# Editing a minibinder against an HNH endonuclease

An arginine projects from a short helix of this HNH endonuclease, offering a binder both a positive charge and a long, partly nonpolar stem. Nearby lie a basic N-terminal loop and a helix bearing threonine, isoleucine and histidines.

Target sequence: MKHKRIMSKKTINEIRSTRCEICGQRTNIEPHHINTRGSGGGDIRENLIQLCTQCHINTHSGQYPTKDDCLNKVAEREGITYDEVYAINRRAMGYEV

Starting minibinder, 81 residues: SEEEEEKKEFIKEMKKLKKKLKKLGLLGDLYKDIENMIKKGKMDSDFAISLIEQGRAEDLFSYLGPEKAEKYKKEYEKLKQ

The predicted pose of the binder on its target:
Amino acid sequence: MKHKRIMSKKTINEIRSTRCEICGQRTNIEPHHINTRGSGGGDIRENLIQLCTQCHINTHSGQYPTKDDCLNKVAEREGITYDEVYAINRRAMGYEV
Amino acid sequence: SEEEEEKKEFIKEMKKLKKKLKKLGLLGDLYKDIENMIKKGKMDSDFAISLIEQGRAEDLFSYLGPEKAEKYKKEYEKLKQ
């Protein structure tokens, strides 16, 4: 079976927020795929975090919030462990866990 | 087909990005550099478009490495004069 990234506009819309999930700022909040779509990252709750522009810039520059910081925040939001979030994302991208 | 739908999504987003770059007078090599970065999974195209729409194109150039960032910053400044 050929693996495809998970696509869901419904999920993206459901998890949208008026505040940056990292810093709480309210301006220019946009969804960030922690594993990018080009890397096979899915439109799943465990791969999506709402970020302001500066946090979005910082995470792509290797600054706070790092990828791990984003995964930890998502784990807290979803009520599961970081390892569970990581495994869910790996399975969604077609990797064995 | 989900593979066809993903392909259509990518093509549509890249067309939008290309149009935004054209409006800035920046095209050609810059578009290809950004397209390759997106294909490699370094950034999603919607964030690249957002930076351009916010007037933050120079932040986008910085992700291409110091040489290319300097090149495109100079080209961009010439166009603003």
């Amino acid at each position: 079976m050929k693996h495809k990234r998970i696509m869901s506009k419904k999920t993206i819309n459901e998890i949208r927020s008026t505040r940056c999930e990292i810093c709480g700022q309210r301006t220019n909040i946009e969804p960030h795929h922690i594993n990018t779509r080009g890397s096979g990252g899915g439109d799943i709750r465990e791969n999506l975090i709402q970020l302001c522009t500066q946090c979005h810039i910082n995470t792509h520059s290797g600054q706070y919030p790092t990828k791990d910081d984003c995964l930890n925040k998502v784990a807290e939001r979803e009520g599961i462990t970081y390892d569970e979030v990581y495994a869910i994302n790996r399975r969604a991208m077609g990797y064995e866990v | 087909s989900e593979e066809e739908e993903e392909k259509k999504e990518f093509i549509k987003e890249m067309k939008k990005l290309k149009k935004k770059l054209k409006k800035l007078g920046l095209l050609g090599d810059l578009y290809k550099d950004i397209e390759n970065m997106i294909k490699k999974g370094k950034m999603d195209s919607d964030f690249a478009i957002s930076l351009i729409e916010q007037g933050r194109a120079e932040d986008l150039f910085s992700y291409l490495g110091p040489e290319k960032a300097e090149k495109y910053k100079k080209e961009y400044e010439k166009l603003k004069q």

That arginine is the target's Arg37, and the starting binder surrounds it with Glu9, Glu13, Asp44 and Asp46. The binder's third helix lies against the target's Thr53, His56, Ile57 and His60.

All structures and binding effects here are computed predictions, not laboratory measurements. Each round edits the working design, the best so far, and is compared with it.

## Round 1: Y63L

Y63L, in the binder's fourth helix, is predicted to strengthen binding. Tyr63 rests against the target's His60 and hydrogen-bonds to its backbone at Ile57. Leucine gives up the bond but keeps the His60 contact, suggesting that a compact nonpolar group is enough here. The binder's Arg56 also gains a hydrogen bond to target Gln54. Leu63 enters the working design.

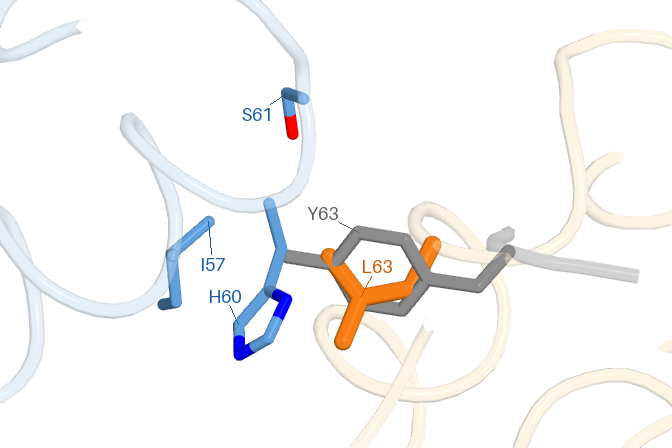
Y63L beside Ile57, His60 and Ser61, with the old side chain gray, the new one orange and target residues blue. Here and below, any dashes link polar atoms that lie close in one sampled model; the description keeps to bonds found in a majority of the models.

## Round 2: F47E and Q54P

With F47E and Q54P, both in the third helix, computed binding drops sharply. Phe47 covers the target's Thr53, His56, Ile57 and His60; glutamate instead hydrogen-bonds to target His32, His56 and His60. Proline loses the bonds from binder Gln54 to target Asn28 and Thr53, and may strain the helix. Either edit could be responsible, and neither is kept.

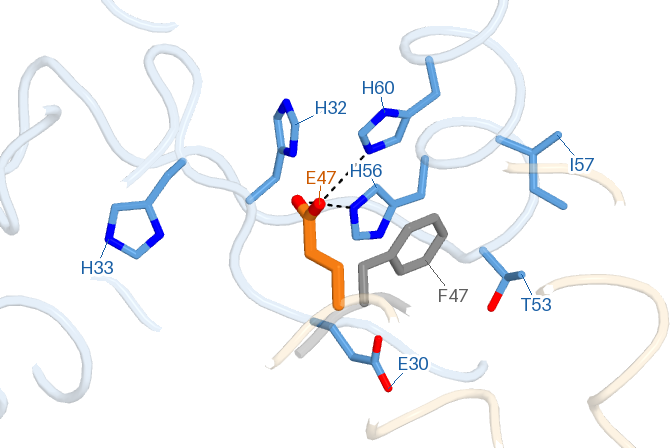
F47E among target residues including His32, His56, Ile57 and His60.

## Round 3: F47L and R56G

Pairing F47L with R56G is predicted to weaken binding greatly. The complex has no reliable arrangement, so new contacts cannot be read. Leucine offers less surface than the ring, while glycine removes a loop side chain that reaches the target's Thr53 and Gln54. Both are dropped, their effects unseparated.

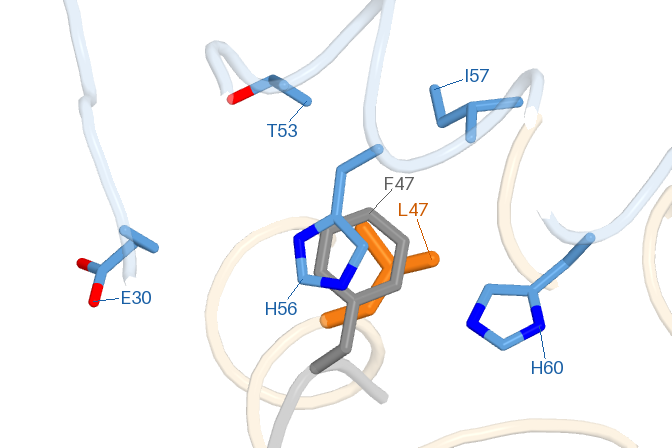
F47L with target Glu30, Thr53, His56, Ile57 and His60.

## Round 4: F47E

F47E alone is computed to be strongly unfavorable. The binder's placement becomes uncertain, which casts doubt on the histidine bonds of round 2. A carboxylate is probably a poor substitute for a ring covering the target's Ile57 and its neighbors. Phe47 stays.

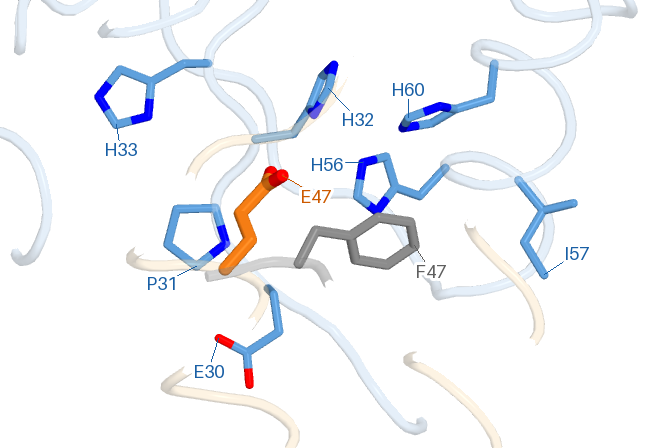
F47E near target residues including His56, Ile57 and His60.

## Round 5: Q54N

Computed binding goes down with Q54N. The binder's Gln54 lies against the target's Asn28 and Thr53 and hydrogen-bonds to both. Asparagine carries the same amide on a chain one methylene shorter and only grazes Asn28, so reach seems to matter. Glutamine is retained.

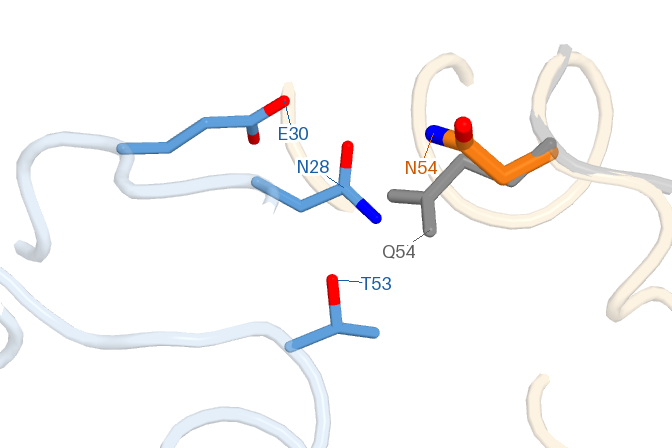
Q54N with target Asn28, Glu30 and Thr53.

## Round 6: F47R

F47R is predicted to be very harmful, and no dependable complex emerges. Arginine has a flat end, but it is charged and flexible. With both charges now tried, the likely lesson is that the patch around the target's Ile57 prefers the neutral ring. The edit is discarded.

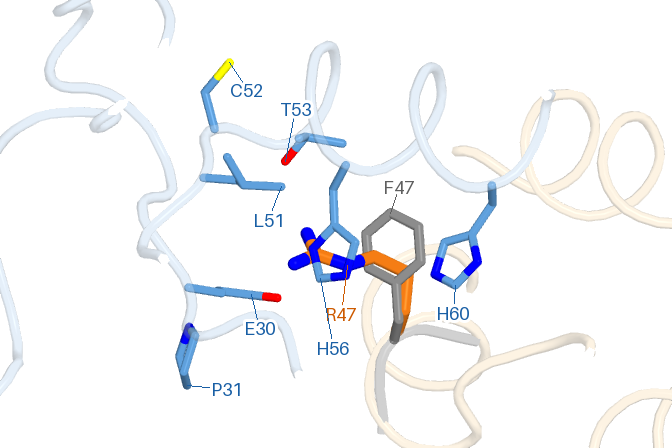
F47R laid onto the earlier design's pose, near target residues including Thr53, His56 and His60.

## Round 7: L51E

L51E sends computed binding far down and leaves the docking unresolved. The binder's Leu51, one helical turn from Phe47, contacts the target's Ile57. Glutamate would put a charge against that hydrocarbon, probably at a cost in lost hydration. Leucine remains.

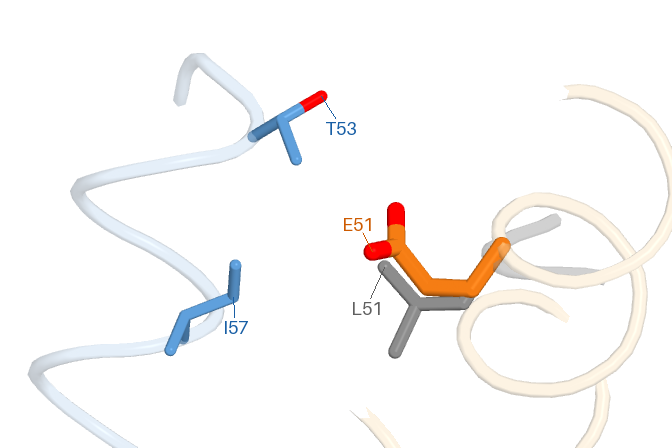
L51E beside target Thr53 and Ile57.

## Round 8: E2N and D46W

Together, E2N and D46W are predicted to be helpful. In the third helix, Asp46 forms a salt bridge with the target's Arg37; tryptophan instead lies against that arginine and extends to target Ile12, Pro31 and His33. An indole suits both nonpolar surface and an arginine's flank. Predicted binding improves even though binder Glu9 loses its salt bridges and binder Lys42 its backbone bond to target His60.

Position 2 only skims the target before and after, so tryptophan is the likelier cause, though it is not tested alone. Both edits carry forward.

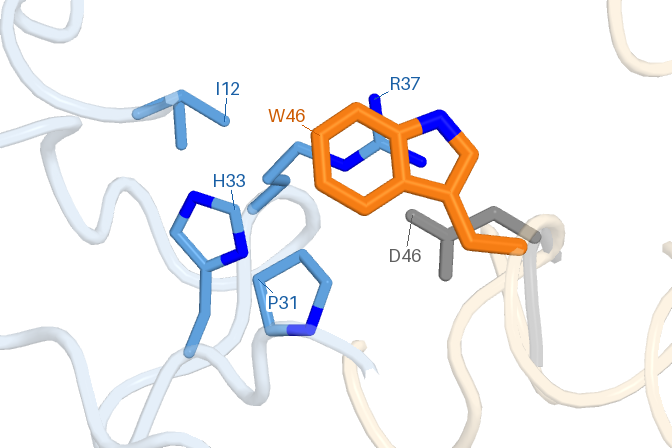
D46W with target Ile12, Pro31, His33 and Arg37.

## Round 9: F47W and L51N

F47W with L51N is computed to be highly unfavorable, and the binder finds no convincing placement. Tryptophan may be too bulky for the space Phe47 occupies, or asparagine too polar where Leu51 brushes the target's Thr53 and Ile57. The pair is set aside.

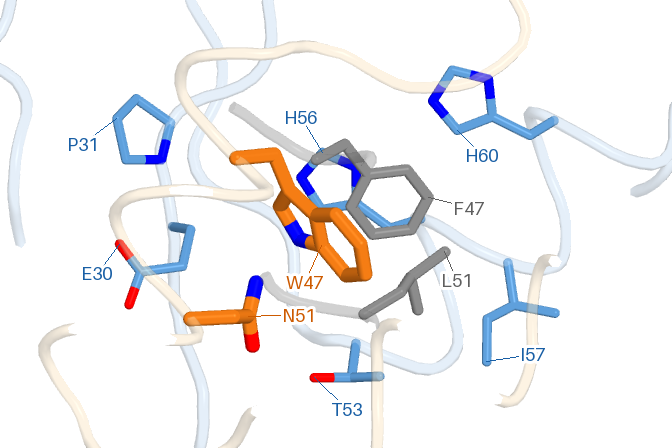
F47W and L51N with target residues including Thr53, His56, Ile57 and His60.

## Round 10: S1G and N2T

Computed binding goes up with S1G and N2T, at the binder's N-terminus. Ser1 has no lasting contact, whereas Gly1 forms a backbone-to-backbone hydrogen bond with the target's Arg5. Asn2 grazes target Met7, and Thr2 grazes Lys4 instead.

The binder's Glu6 trades its salt bridge with Arg5 for a bond to that residue's backbone, and its Glu9 pairs with Arg5 again. Glycine's flexibility may help the two chain ends settle together, but the edits are not separated. Both join the working design.

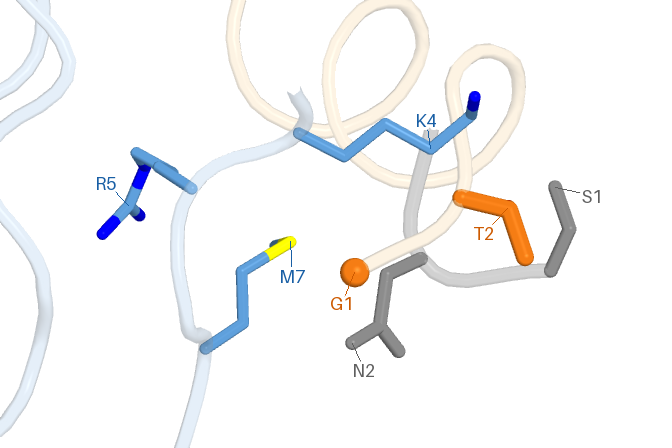
S1G and N2T near target Lys4, Arg5 and Met7, with the old binder laid onto the new pose.

## Round 11: S45G

S45G is predicted to weaken binding substantially. Ser45, at the start of the third helix, hydrogen-bonds to the target's Arg37, which glycine scarcely reaches. Losing that bond, and perhaps loosening the helix next to Trp46, could explain the drop. Serine stays.

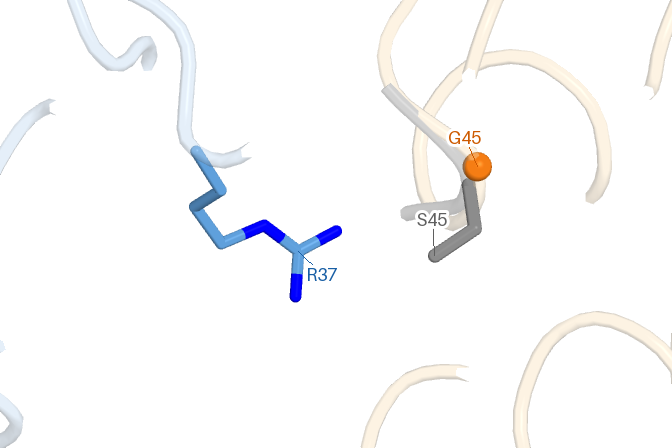
S45G beside target Arg37.

## Round 12: E6W and Q54T

With E6W and Q54T, computed binding falls steeply. In the first helix, tryptophan touches the target's Arg5 and Arg37 but gives up Glu6's bond to the Arg5 backbone, and binder Glu9 loses its Arg5 salt bridge. Threonine at 54 holds no persistent contact, consistent with the need for reach in round 5. Both may contribute, and neither is adopted.

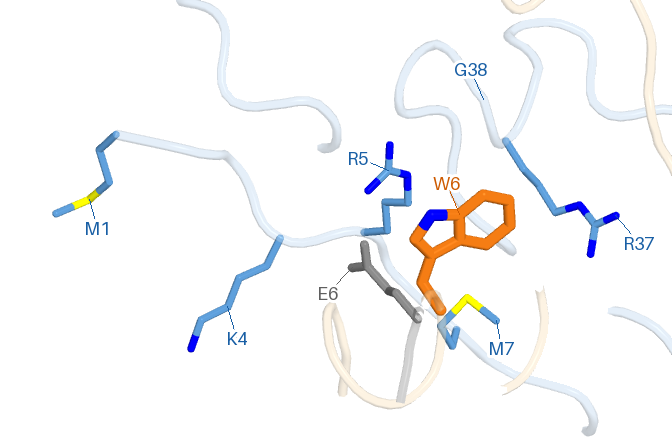
E6W among target residues including Lys4, Arg5 and Arg37.

## Round 13: E9S

E9S is predicted to do considerable harm to binding. From the first helix, Glu9 bridges the target's Arg5 and Arg37 and lies against its Met7. Serine, short and neutral, keeps none of this. The binder's Gly1, Glu5 and Glu6 also lose contacts, suggesting that Glu9 helps hold the target's N-terminal loop in place. Glutamate is kept.

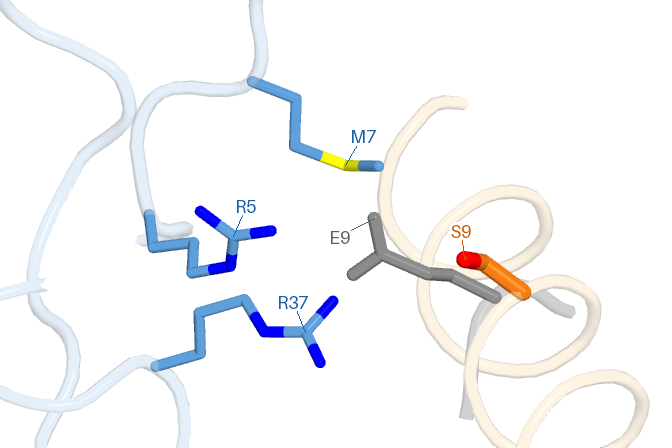
E9S with target Arg5, Met7 and Arg37.

## Round 14: E9W and L51F

The combination of E9W and L51F is computed to be very unfavorable and yields no trustworthy complex. Tryptophan cannot replace Glu9's salt bridges, and phenylalanine adds bulk where Leu51 just reaches the target's Thr53. Losing Glu9 could suffice, given round 13, so Phe51 is hard to judge. The working design is unchanged.

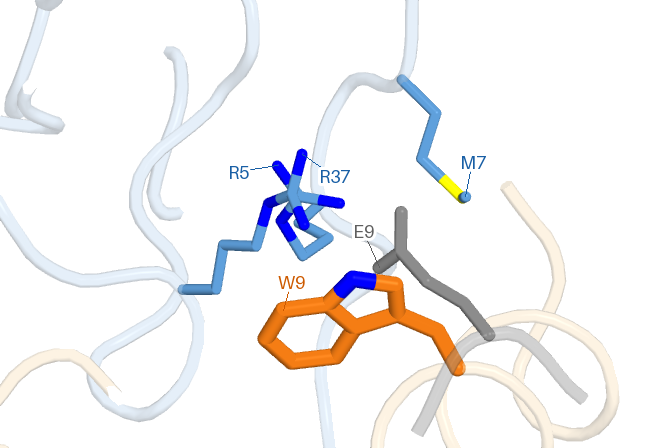
E9W with target Arg5, Met7 and Arg37.

## Round 15: G1Q and F47N

Computed binding goes down a long way with G1Q and F47N, and the binding geometry is uncertain. Glutamine could disturb Gly1's backbone bond to the target's Arg5, while asparagine is small and polar for the surface Phe47 covers. Earlier rounds make position 47 the stronger suspect. Both edits are dropped.

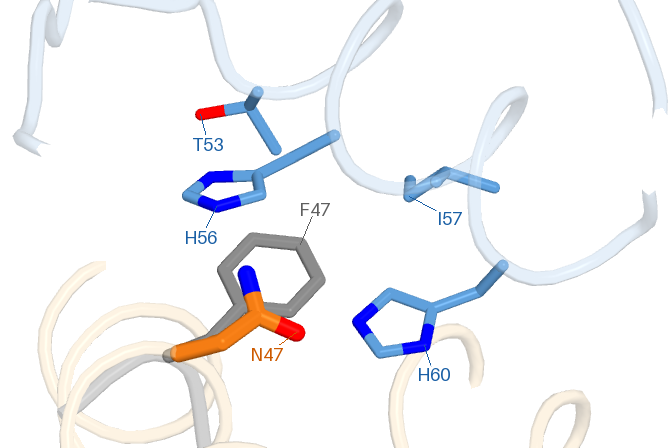
F47N laid onto the earlier design's pose, with target Thr53, His56, Ile57 and His60.

## Round 16: K32Q and D59E

K32Q and D59E are together predicted to weaken binding markedly. Position 32, in the second helix, stays clear of the target, and position 59, in the fourth, touches target Ile57 with either acid. The binder's Gly1 loses its bond to target Arg5, and its Phe47 loses target Thr53, but the contacts do not explain why. Neither edit is kept.

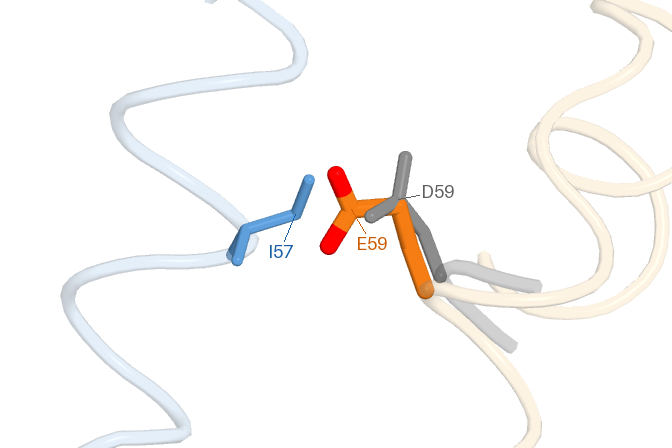
D59E beside target Ile57.

## Round 17: E13R and K42T

E13R with K42T is predicted to be very harmful, leaving no well-defined complex. Glu13, in the first helix, forms a salt bridge with the target's Arg37, which an arginine would be expected to repel. The loop residue Lys42 only brushes target His60, so charge reversal is the likelier cause, though unproven. The pair is discarded.

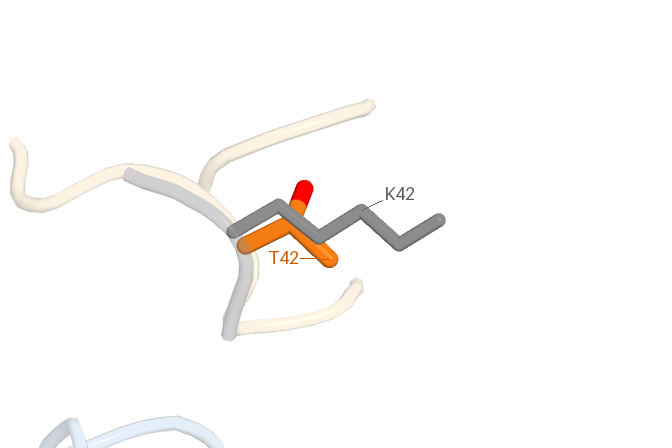
K42T, with no target residue close enough to be drawn.

## Round 18: E13L and K40R

Computed binding drops heavily with E13L and K40R. Leucine loses Glu13's salt bridge to the target's Arg37 and finds no replacement, and binder Gly1 lets go of target Arg5. Position 40, in the second helix, skims target Ser39 either way. This again points to the acid at 13, without isolating it. Neither edit carries forward.

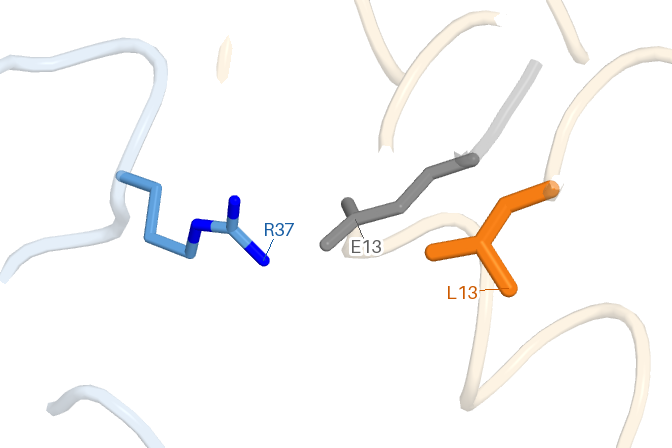
E13L beside target Arg37.

## The final design

The best design is the one from round 10, which differs from the start by S1G, E2T, D46W and Y63L. Its predicted binding is far stronger, and its interface is modelled with confidence.

Final sequence: GTEEEEKKEFIKEMKKLKKKLKKLGLLGDLYKDIENMIKKGKMDSWFAISLIEQGRAEDLFSLLGPEKAEKYKKEYEKLKQ

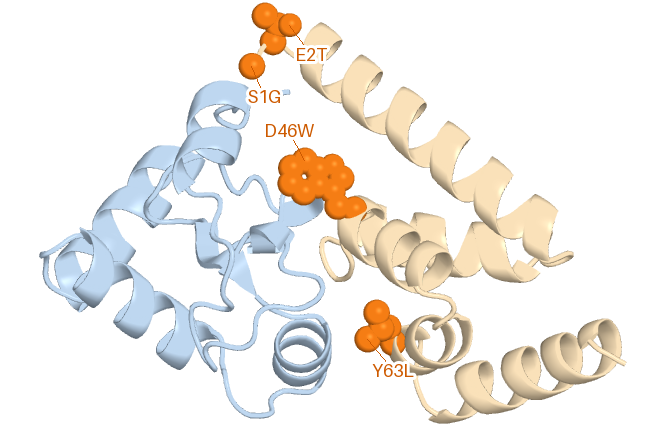
The final complex, with the target pale blue, the binder pale orange and side chains that differ from the start as orange spheres.

## What this target wants

Around the target's Arg37, the predictions favor mixed chemistry: acids at binder positions 9 and probably 13, a hydrogen-bonding serine at 45 and, on the evidence of a paired edit, tryptophan at 46, reaching toward target Ile12, Pro31 and His33. Binder Asp44 also pairs with Arg37 but is never varied.

Along the target's Thr53 to His60 helix, they favor phenylalanine at binder position 47, leucine at 51 and 63, and a glutamine at 54 long enough to reach target Asn28 and Thr53. At the target's N-terminal loop, they favor Gly1 with Thr2, alongside Glu6, in an arrangement that engages the Arg5 backbone.

The predictions argue against charge at 47, an acid at 51, shortening 54, and removing the hydrogen-bonding groups at 9 and 45. Every variant lacking Phe47 or Glu13 is computed to bind far less well, although most carry a second edit.